Interviewer: This site on a bacterial nuclear transport factor 2 family protein mixes aromatic rings with charged and polar groups. How does a 69-residue minibinder cover the greasy parts without stranding the rest away from water?

The target is: MRRLLLLLSLAALALPARAQAPEADPADVGTISAILDAVYDVISGPATEARDWDRFRSLLHPEARLIPLGQRPDSSWAPAVIWSVEDYVAYGSNAFANAPLFQGKGFYEVESARRIERYAHLAHAWSTYESRLDPDEEPFARGINSFQLVHDGARWWVLAITWEQESPATPIPAPYLPE

The starting binder is: DRRDFFFLFRNRFNPDNYDEQFEFMLEIYKELKEEGDPEAEEEFAAFAIFILFRFGLTEYLEEFEKKVR

A model of the two together, with the target as the first chain:
């Protein structure tokens, strides 16, 4: 039908709507501590449990960046990638979708220490993490997540997470370890 | 003890040469498959996938996932 073709051509001129953050649970985003706790909770769990990626999206600003810091082969320190929220979800859901291979294991990232500083609608957190395949086992890794947070007048948003894994050359300093 | 291969890999996996570190990861995985211990094989695969993901080593992650799928 000629009307359908006109509607399709108008739809083809319209750019795809960008993904918007799903509505957040107010309990997740009402305080700095609540949103930090929610980030760790949403990515943690047994291999048999799908992650709630809509909850994850609801915590991060749509333009947020997730940036693993590491040393490059030329000895410089630079991120290997600068991920959008959707990049993280794509690679994370693939990693967690390998769950049937883990025989009752999972991925558990737990905060062991936090240091928060706030100025009005801006906040930063140093958040020491431990990563485990099983909550009853020793961590296979630990490091520090650096969270940049913004309050928009109604709620907190994660605007950026950058992180570095501890190595023998970069031990986590005592002020950032549990008391 | 499962900490033995995590300890060896963690001490070898560093940023100086990701290509050599990835080849070592593949060799460990191959050896675990040949030993016929599916629990150790699967635990190492999980560790490797999450480490590569956490480092943002996208091409290595995709390559390793093909080995386990």
């Amino acid at each position: 039908m000629r009307r359908l073709l006109l509607l399709l051509s108008l739809a083809a001129l319209a750019l795809p709507a960008r993904a918007q953050a799903p509505e957040a649970d107010p309990a997740d985003v009402g305080t700095i501590s609540a949103i930090l706790d929610a980030v760790y909770d949403v990515i943690s769990g047994p291999a048999t449990e799908a992650r709630d990626w809509d909850r994850f999206r609801s915590l991060l600003h749509p333009e947020a960046r997730l940036i693993p810091l590491g040393q490059r082969p030329d000895s410089s320190w630079a991120p290997a990638v600068i991920w959008s929220v959707e990049d993280y979800v794509a690679y994370g859901s693939n990693a967690f979708a390998n769950a049937p291979l883990f025989q009752g294991k999972g991925f558990y990232e737990v905060e062991s220490a936090r240091r928060i500083e706030r100025y009005a609608h801006l906040a930063h957190a140093w958040s020491t993490y431990e990563s485990r395949l099983d909550p009853d086992e020793e961590p296979f890794a630990r490091g520090i997540n650096s969270f940049q947070l913004v309050h928009d007048g109604a709620r907190w948003w994660v605007l950026a997470i950058t992180w570095e894994q501890e190595s023998p050359a970069t031990p986590i300093p005592a002020p950032y370890l549990p008391e | 003890d499962r900490r033995d291969f995590f300890f060896l890999f963690r001490n070898r996996f560093n940023p100086d040469n990701y290509d050599e570190q990835f080849e070592f990861m593949l060799e460990i995985y191959k050896e675990l498959k040949e030993e016929g211990d599916p629990e150790a094989e699967e635990e190492f695969a999980a560790f490797a996938i999450f480490i590569l993901f956490r480092f943002g080593l996208t091409e290595y992650l995709e390559e390793f996932e093909k080995k386990v799928r």

Designer: That is the question for each change. The structures and outcomes here are a model's predictions, plausible but untested. The start has no reliable pose on the target, and it is the current lead until something outranks it.

Interviewer: The first step changes the binder with A46→V in helix 3, G56→V in the following loop and E65→M in helix 4.

Designer: Without a pose, the old residues have no known partners. The variant ranks lower and is dropped. It also lacks a pose, so contacts cannot say why.

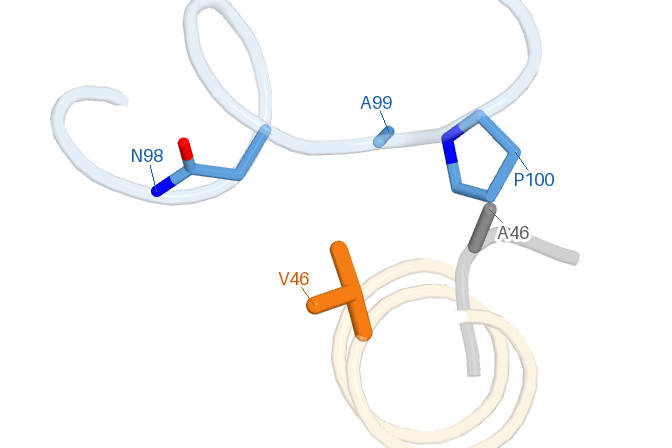
A46→V near target N98, A99 and P100, with the old binder overlaid on the new pose; in close-ups, old side chains are gray, new ones orange and target residues blue. Here and below, any dashes link polar atoms that lie close in one sampled model; a bond that most other predictions lack is treated as absent in the text.

Interviewer: What about E39→Q and R54→W, both in helix 3?

Designer: Neither old residue has a defined contact. Predicted binding is reduced, so the start stays. Trading two charges for an amide and a large ring yields no dependable placement.

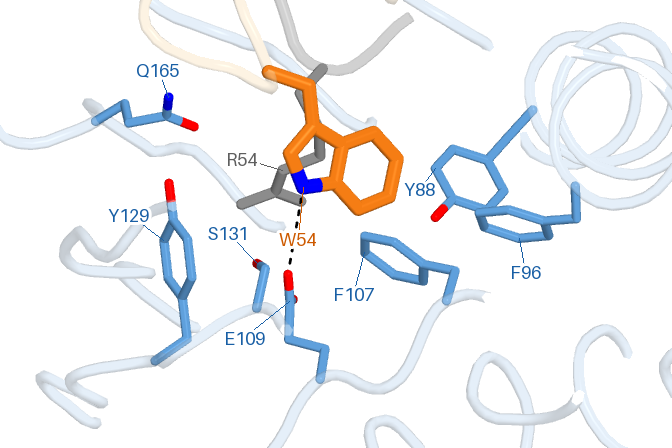
R54→W among target Y88, F96, F107, E109 and Y129.

Interviewer: Next come E39→I and A46→V, with L57→P in the loop.

Designer: Again there are no old contacts to go by. This ranks below the start, still without a pose. Proline restricts the backbone, but I cannot single it out.

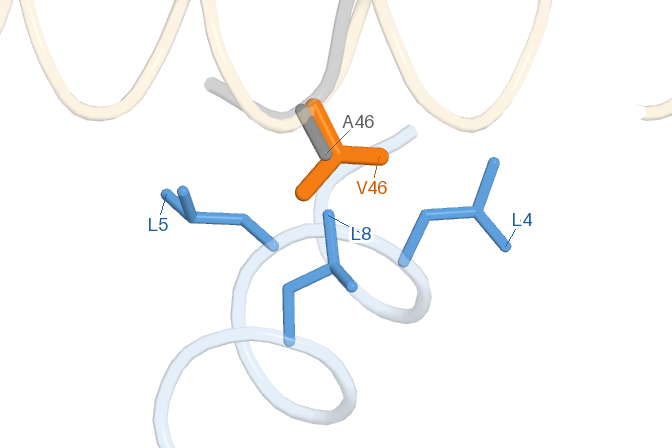
A46→V near target L4, L5 and L8, with the old binder overlaid on the new pose.

Interviewer: And Y18→T in helix 2, with I49→E in helix 3?

Designer: Both replace bulky residues of unknown placement with polar ones. The variant ranks lower and is set aside, with no trustworthy interface to explain it.

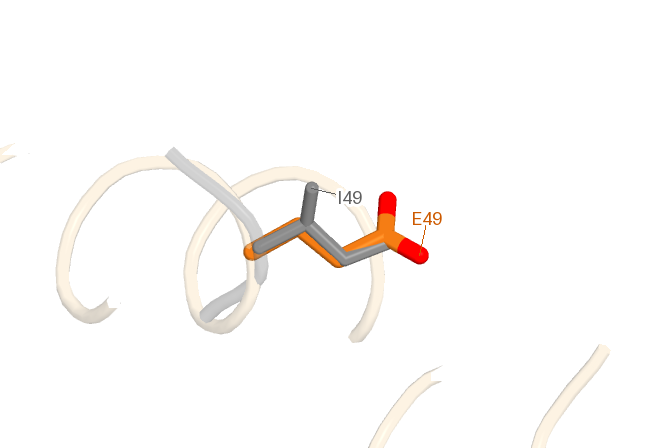
I49→E, with the old binder overlaid on the new pose and no target residue close enough to draw.

Interviewer: What does I51→H do by itself?

Designer: I51, in helix 3, has no established partner. Predicted binding is improved, and this becomes the current lead. The binder now adopts a pose, yet H51 makes no consistent target contact. The benefit may be indirect, and the contacts do not explain it.

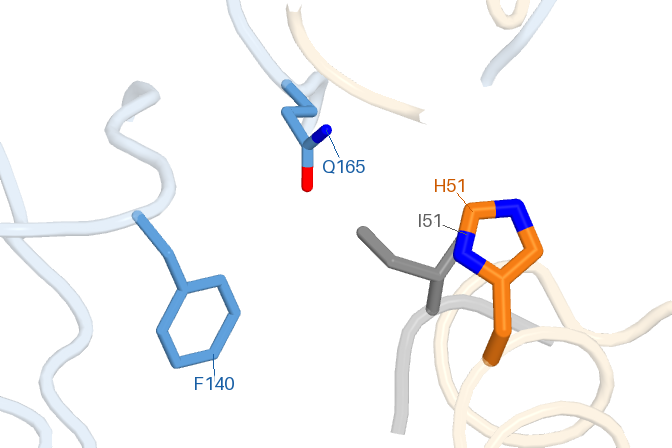
I51→H near target F140 and Q165.

Interviewer: On that lead, take R54→M and T58→M.

Designer: Binder R54 forms a salt bridge with target E109 and hydrogen bonds with Q165 and, through a backbone group, W163. T58, in helix 4, rests on target W83 and Y91. Predicted binding is sharply reduced, and the lead stands. The pose is lost. Methionine, like the earlier tryptophan, cannot supply arginine's charge, a likely cost, though T58→M may share the blame.

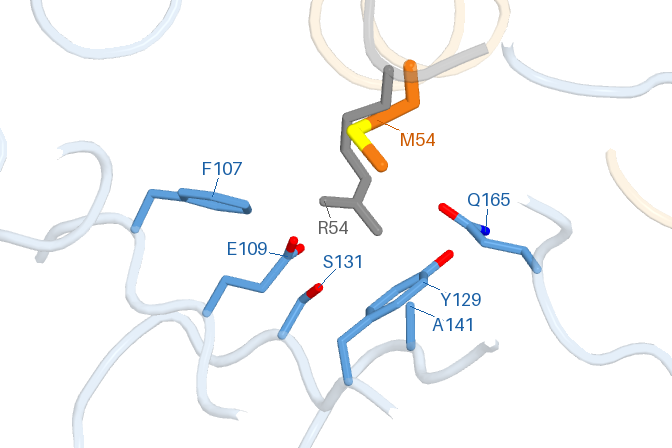
R54→M among target F107, E109, Y129 and Q165.

Interviewer: How about E42→G alone?

Designer: E42, in helix 3, only grazes target P100. The change ranks lower and is not kept. The pose dissolves, which so faint a contact does not explain.

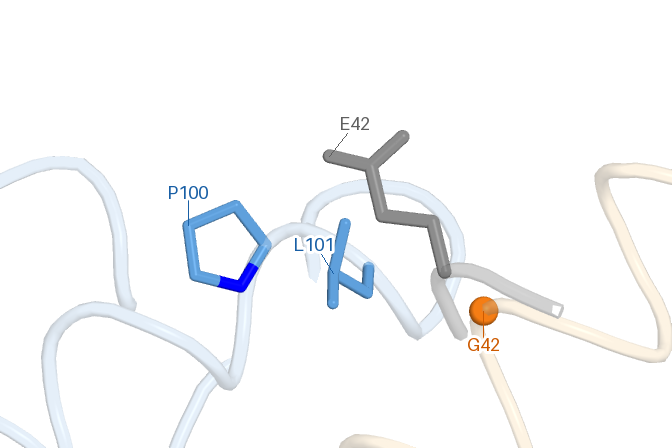
E42→G beside target P100 and L101.

Interviewer: The next step is F50→R with F53→L.

Designer: Both sit in helix 3. F50 lies against target A95, F96 and F107, and F53 nestles among W83, Y88, Y91, G92 and A95. The pair ranks far below the current lead. No reliable pose survives. Probably a charge suits this greasy surface poorly and leucine covers less than a ring, but the effects are not separated.

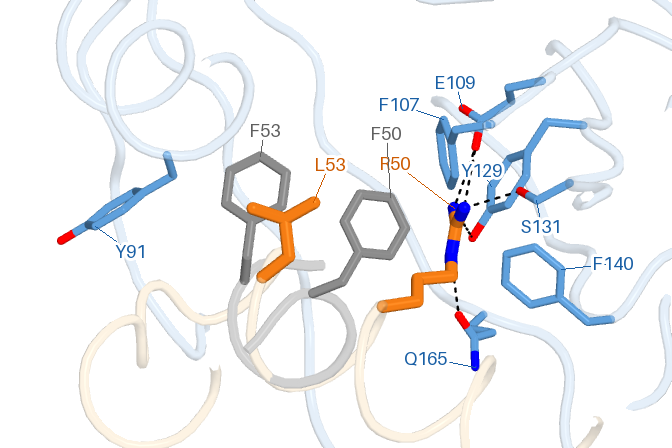
F53→L and F50→R near target Y91, F107, Y129 and F140.

Interviewer: Now F6→I in helix 1, with F47→M and I49→V in helix 3.

Designer: F6 touches target L101, L133 and F140, F47 touches L101, and I49 touches A95. Predicted binding is greatly improved, and all three carry forward. I6 meets target E138 and F140, M47 lies on L133 and F140, and V49 keeps A95. Binder R2 gains a salt bridge with target E137, although R10 nears the like-charged R142 and E65 loses its hydrogen bond to N94. Slimmer hydrophobic side chains may let the helices seat better, but no single change can claim the credit.

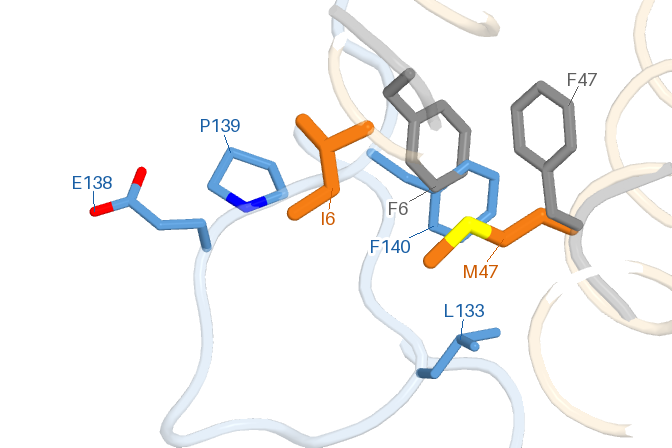
F6→I and F47→M near target L133, E138, P139 and F140, with the old binder overlaid on the new pose.

Interviewer: E42→G returns, this time with F55→Q in helix 3.

Designer: Here E42 leans on target P100, and F55 on Q165. The variant ranks higher and becomes the current lead. G42 skims target L101, F102 and Q103, while Q55 stays against Q165, plausibly a better match for that polar neighbor. Binder A45 picks up target F102, and E65 and R69 hydrogen-bond to N98, though F50 and F53 shed some packing. E42→G ranked lower alone, so either F55→Q or the altered background probably makes the difference.

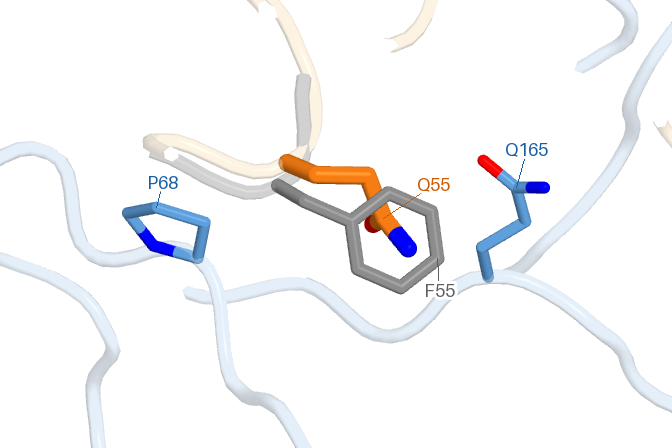
F55→Q beside target P68 and Q165.

Interviewer: What happens with F50→E and F53→H?

Designer: F50 now covers target A95, F96, F102 and F107, while F53 keeps its place by W83, Y88 and Y91. Predicted binding is heavily reduced, so both phenylalanines stay. The pose is gone. With either sign of charge at 50 faring badly, I infer that this patch prefers nonpolar partners, though 53 changes both times too.

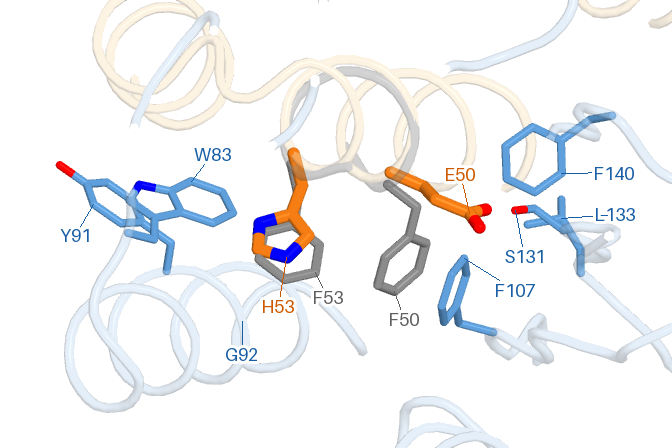
F50→E and F53→H near target W83, Y91, F107 and F140, with the variant overlaid on the earlier pose.

Interviewer: Then L52→F in helix 3, with E65→V?

Designer: L52 has no lasting target contact, and E65 hydrogen-bonds to target N98. This ranks lower and is discarded. F52 finds no partner either, and V65 touches N98 and L101 without the hydrogen bond. Binder E39 gains a salt bridge to target K105, but I6 leaves E138 and A45 leaves F102. That lost packing may matter, or the bulkier F52 may disturb the binder itself.

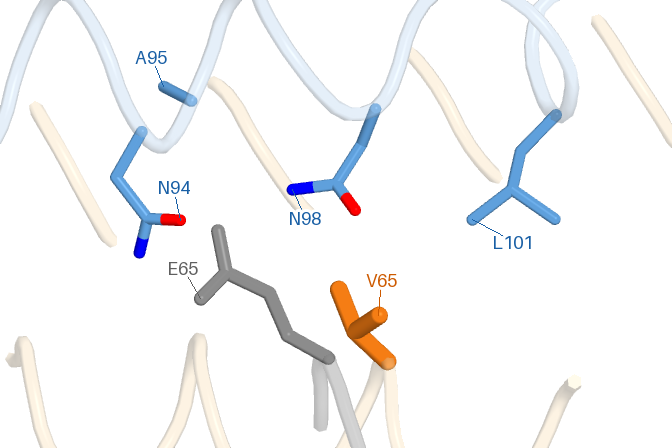
E65→V near target N94, A95, N98 and L101.

Interviewer: Consider R2→N in helix 1, E43→L in helix 3, and E65→M.

Designer: R2 pairs with target E137 but sits near the positive K105. E43 is near the like-charged E137, and E65 bonds to N98. Predicted binding is essentially unchanged, and the lead holds. N2 hydrogen-bonds to target E137, L43 touches K105, and M65 touches N94. Binder P15 gains a backbone hydrogen bond with target Q71, while A45 loses F102 and R69 its bond to N98. Relieved repulsion may offset the lost contacts.

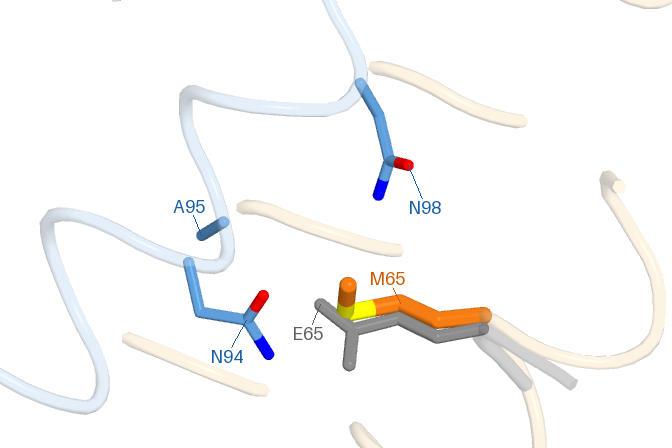
E65→M near target N94, A95 and N98.

Interviewer: And P38→E in helix 3?

Designer: P38 just brushes target Q103. The ranking is about level, so proline stays. E38 brushes the same residue, suggesting a peripheral position.

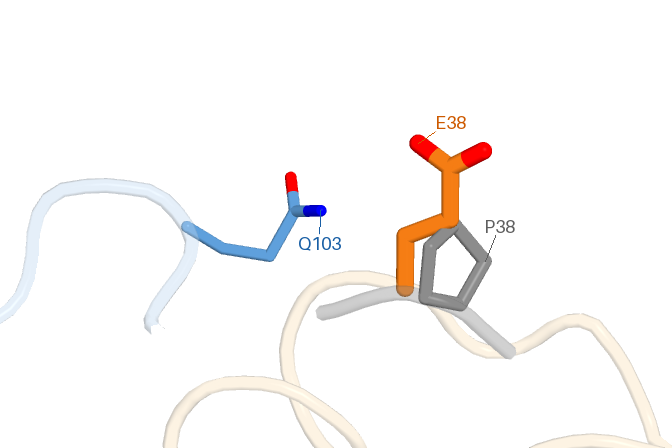
P38→E beside target Q103.

Interviewer: What of I6→L and F50→L, with D16→H in a loop?

Designer: I6 contacts target E138 and F140, D16 scarcely reaches Q71, and F50 spans A95, F96, F102 and F107. The variant ranks lower and is not adopted. L6 shifts to target P139 and F140, and H16 remains marginal. L50 keeps F96 and F107 and adds F140, but gives up A95 and F102. Binder Y18 gains contacts around target Q71, while R10, Q55 and V68 lose packing. Leucine may preserve the pose yet fill the space less well, though the other changes cloud that reading.

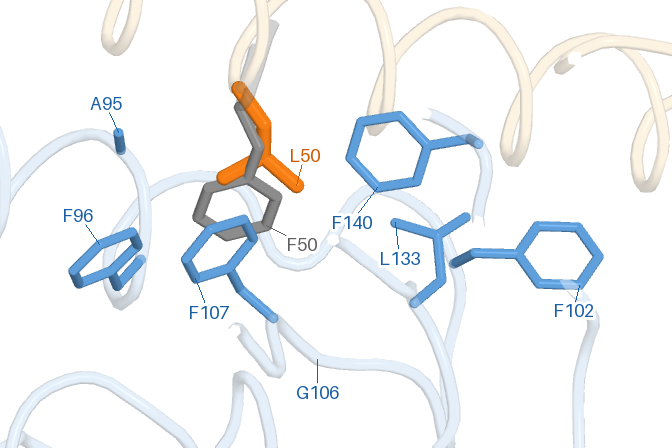
F50→L among target A95, F96, F102, F107 and F140.

Interviewer: Which design comes out on top?

Designer: The one carrying F6→I, E42→G, F47→M, I49→V, I51→H and F55→Q. It ranks far above the start, with a confidently predicted interface.

Its sequence is: DRRDFIFLFRNRFNPDNYDEQFEFMLEIYKELKEEGDPEAEGEFAAMAVFHLFRQGLTEYLEEFEKKVR

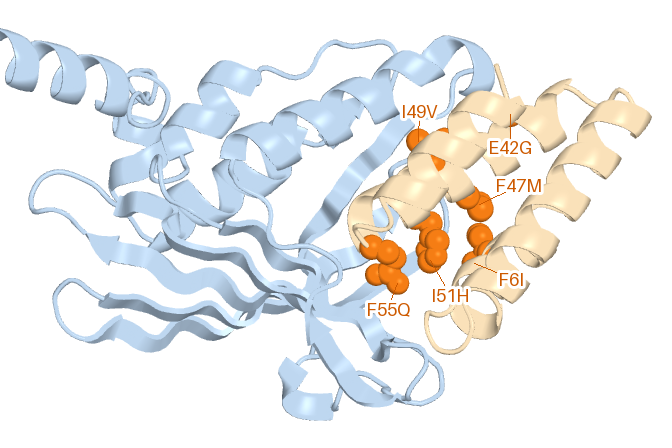
The final complex, with the target pale blue, the binder pale orange and side chains that differ from the start as orange spheres.

Interviewer: So what does this target want from a binder?

Designer: The predictions favor an interface centered on helix 3. Phenylalanines at binder positions 50 and 53 cover the target's aromatic patch, including F96, F102 and F107 for one and W83, Y88 and Y91 for the other. Arginine at 54 pairs with target E109 and hydrogen-bonds to N145 and W163, with threonine at 58 against W83 and Y91.

Around that core they favor modest hydrophobic side chains, as a group: binder I6 and M47 against target F140, and V49 against A95 and F102. Histidine at 51 helps for unclear reasons, and G42 with Q55 is supported only as a pair. The rim looks more forgiving, since binder positions 2, 38, 43 and 65 can vary without a net predicted loss.

The predictions argue against charge at 50, replacing the phenylalanines at 50 and 53, and removing the arginine at 54, with the caution that each of those changes comes alongside others.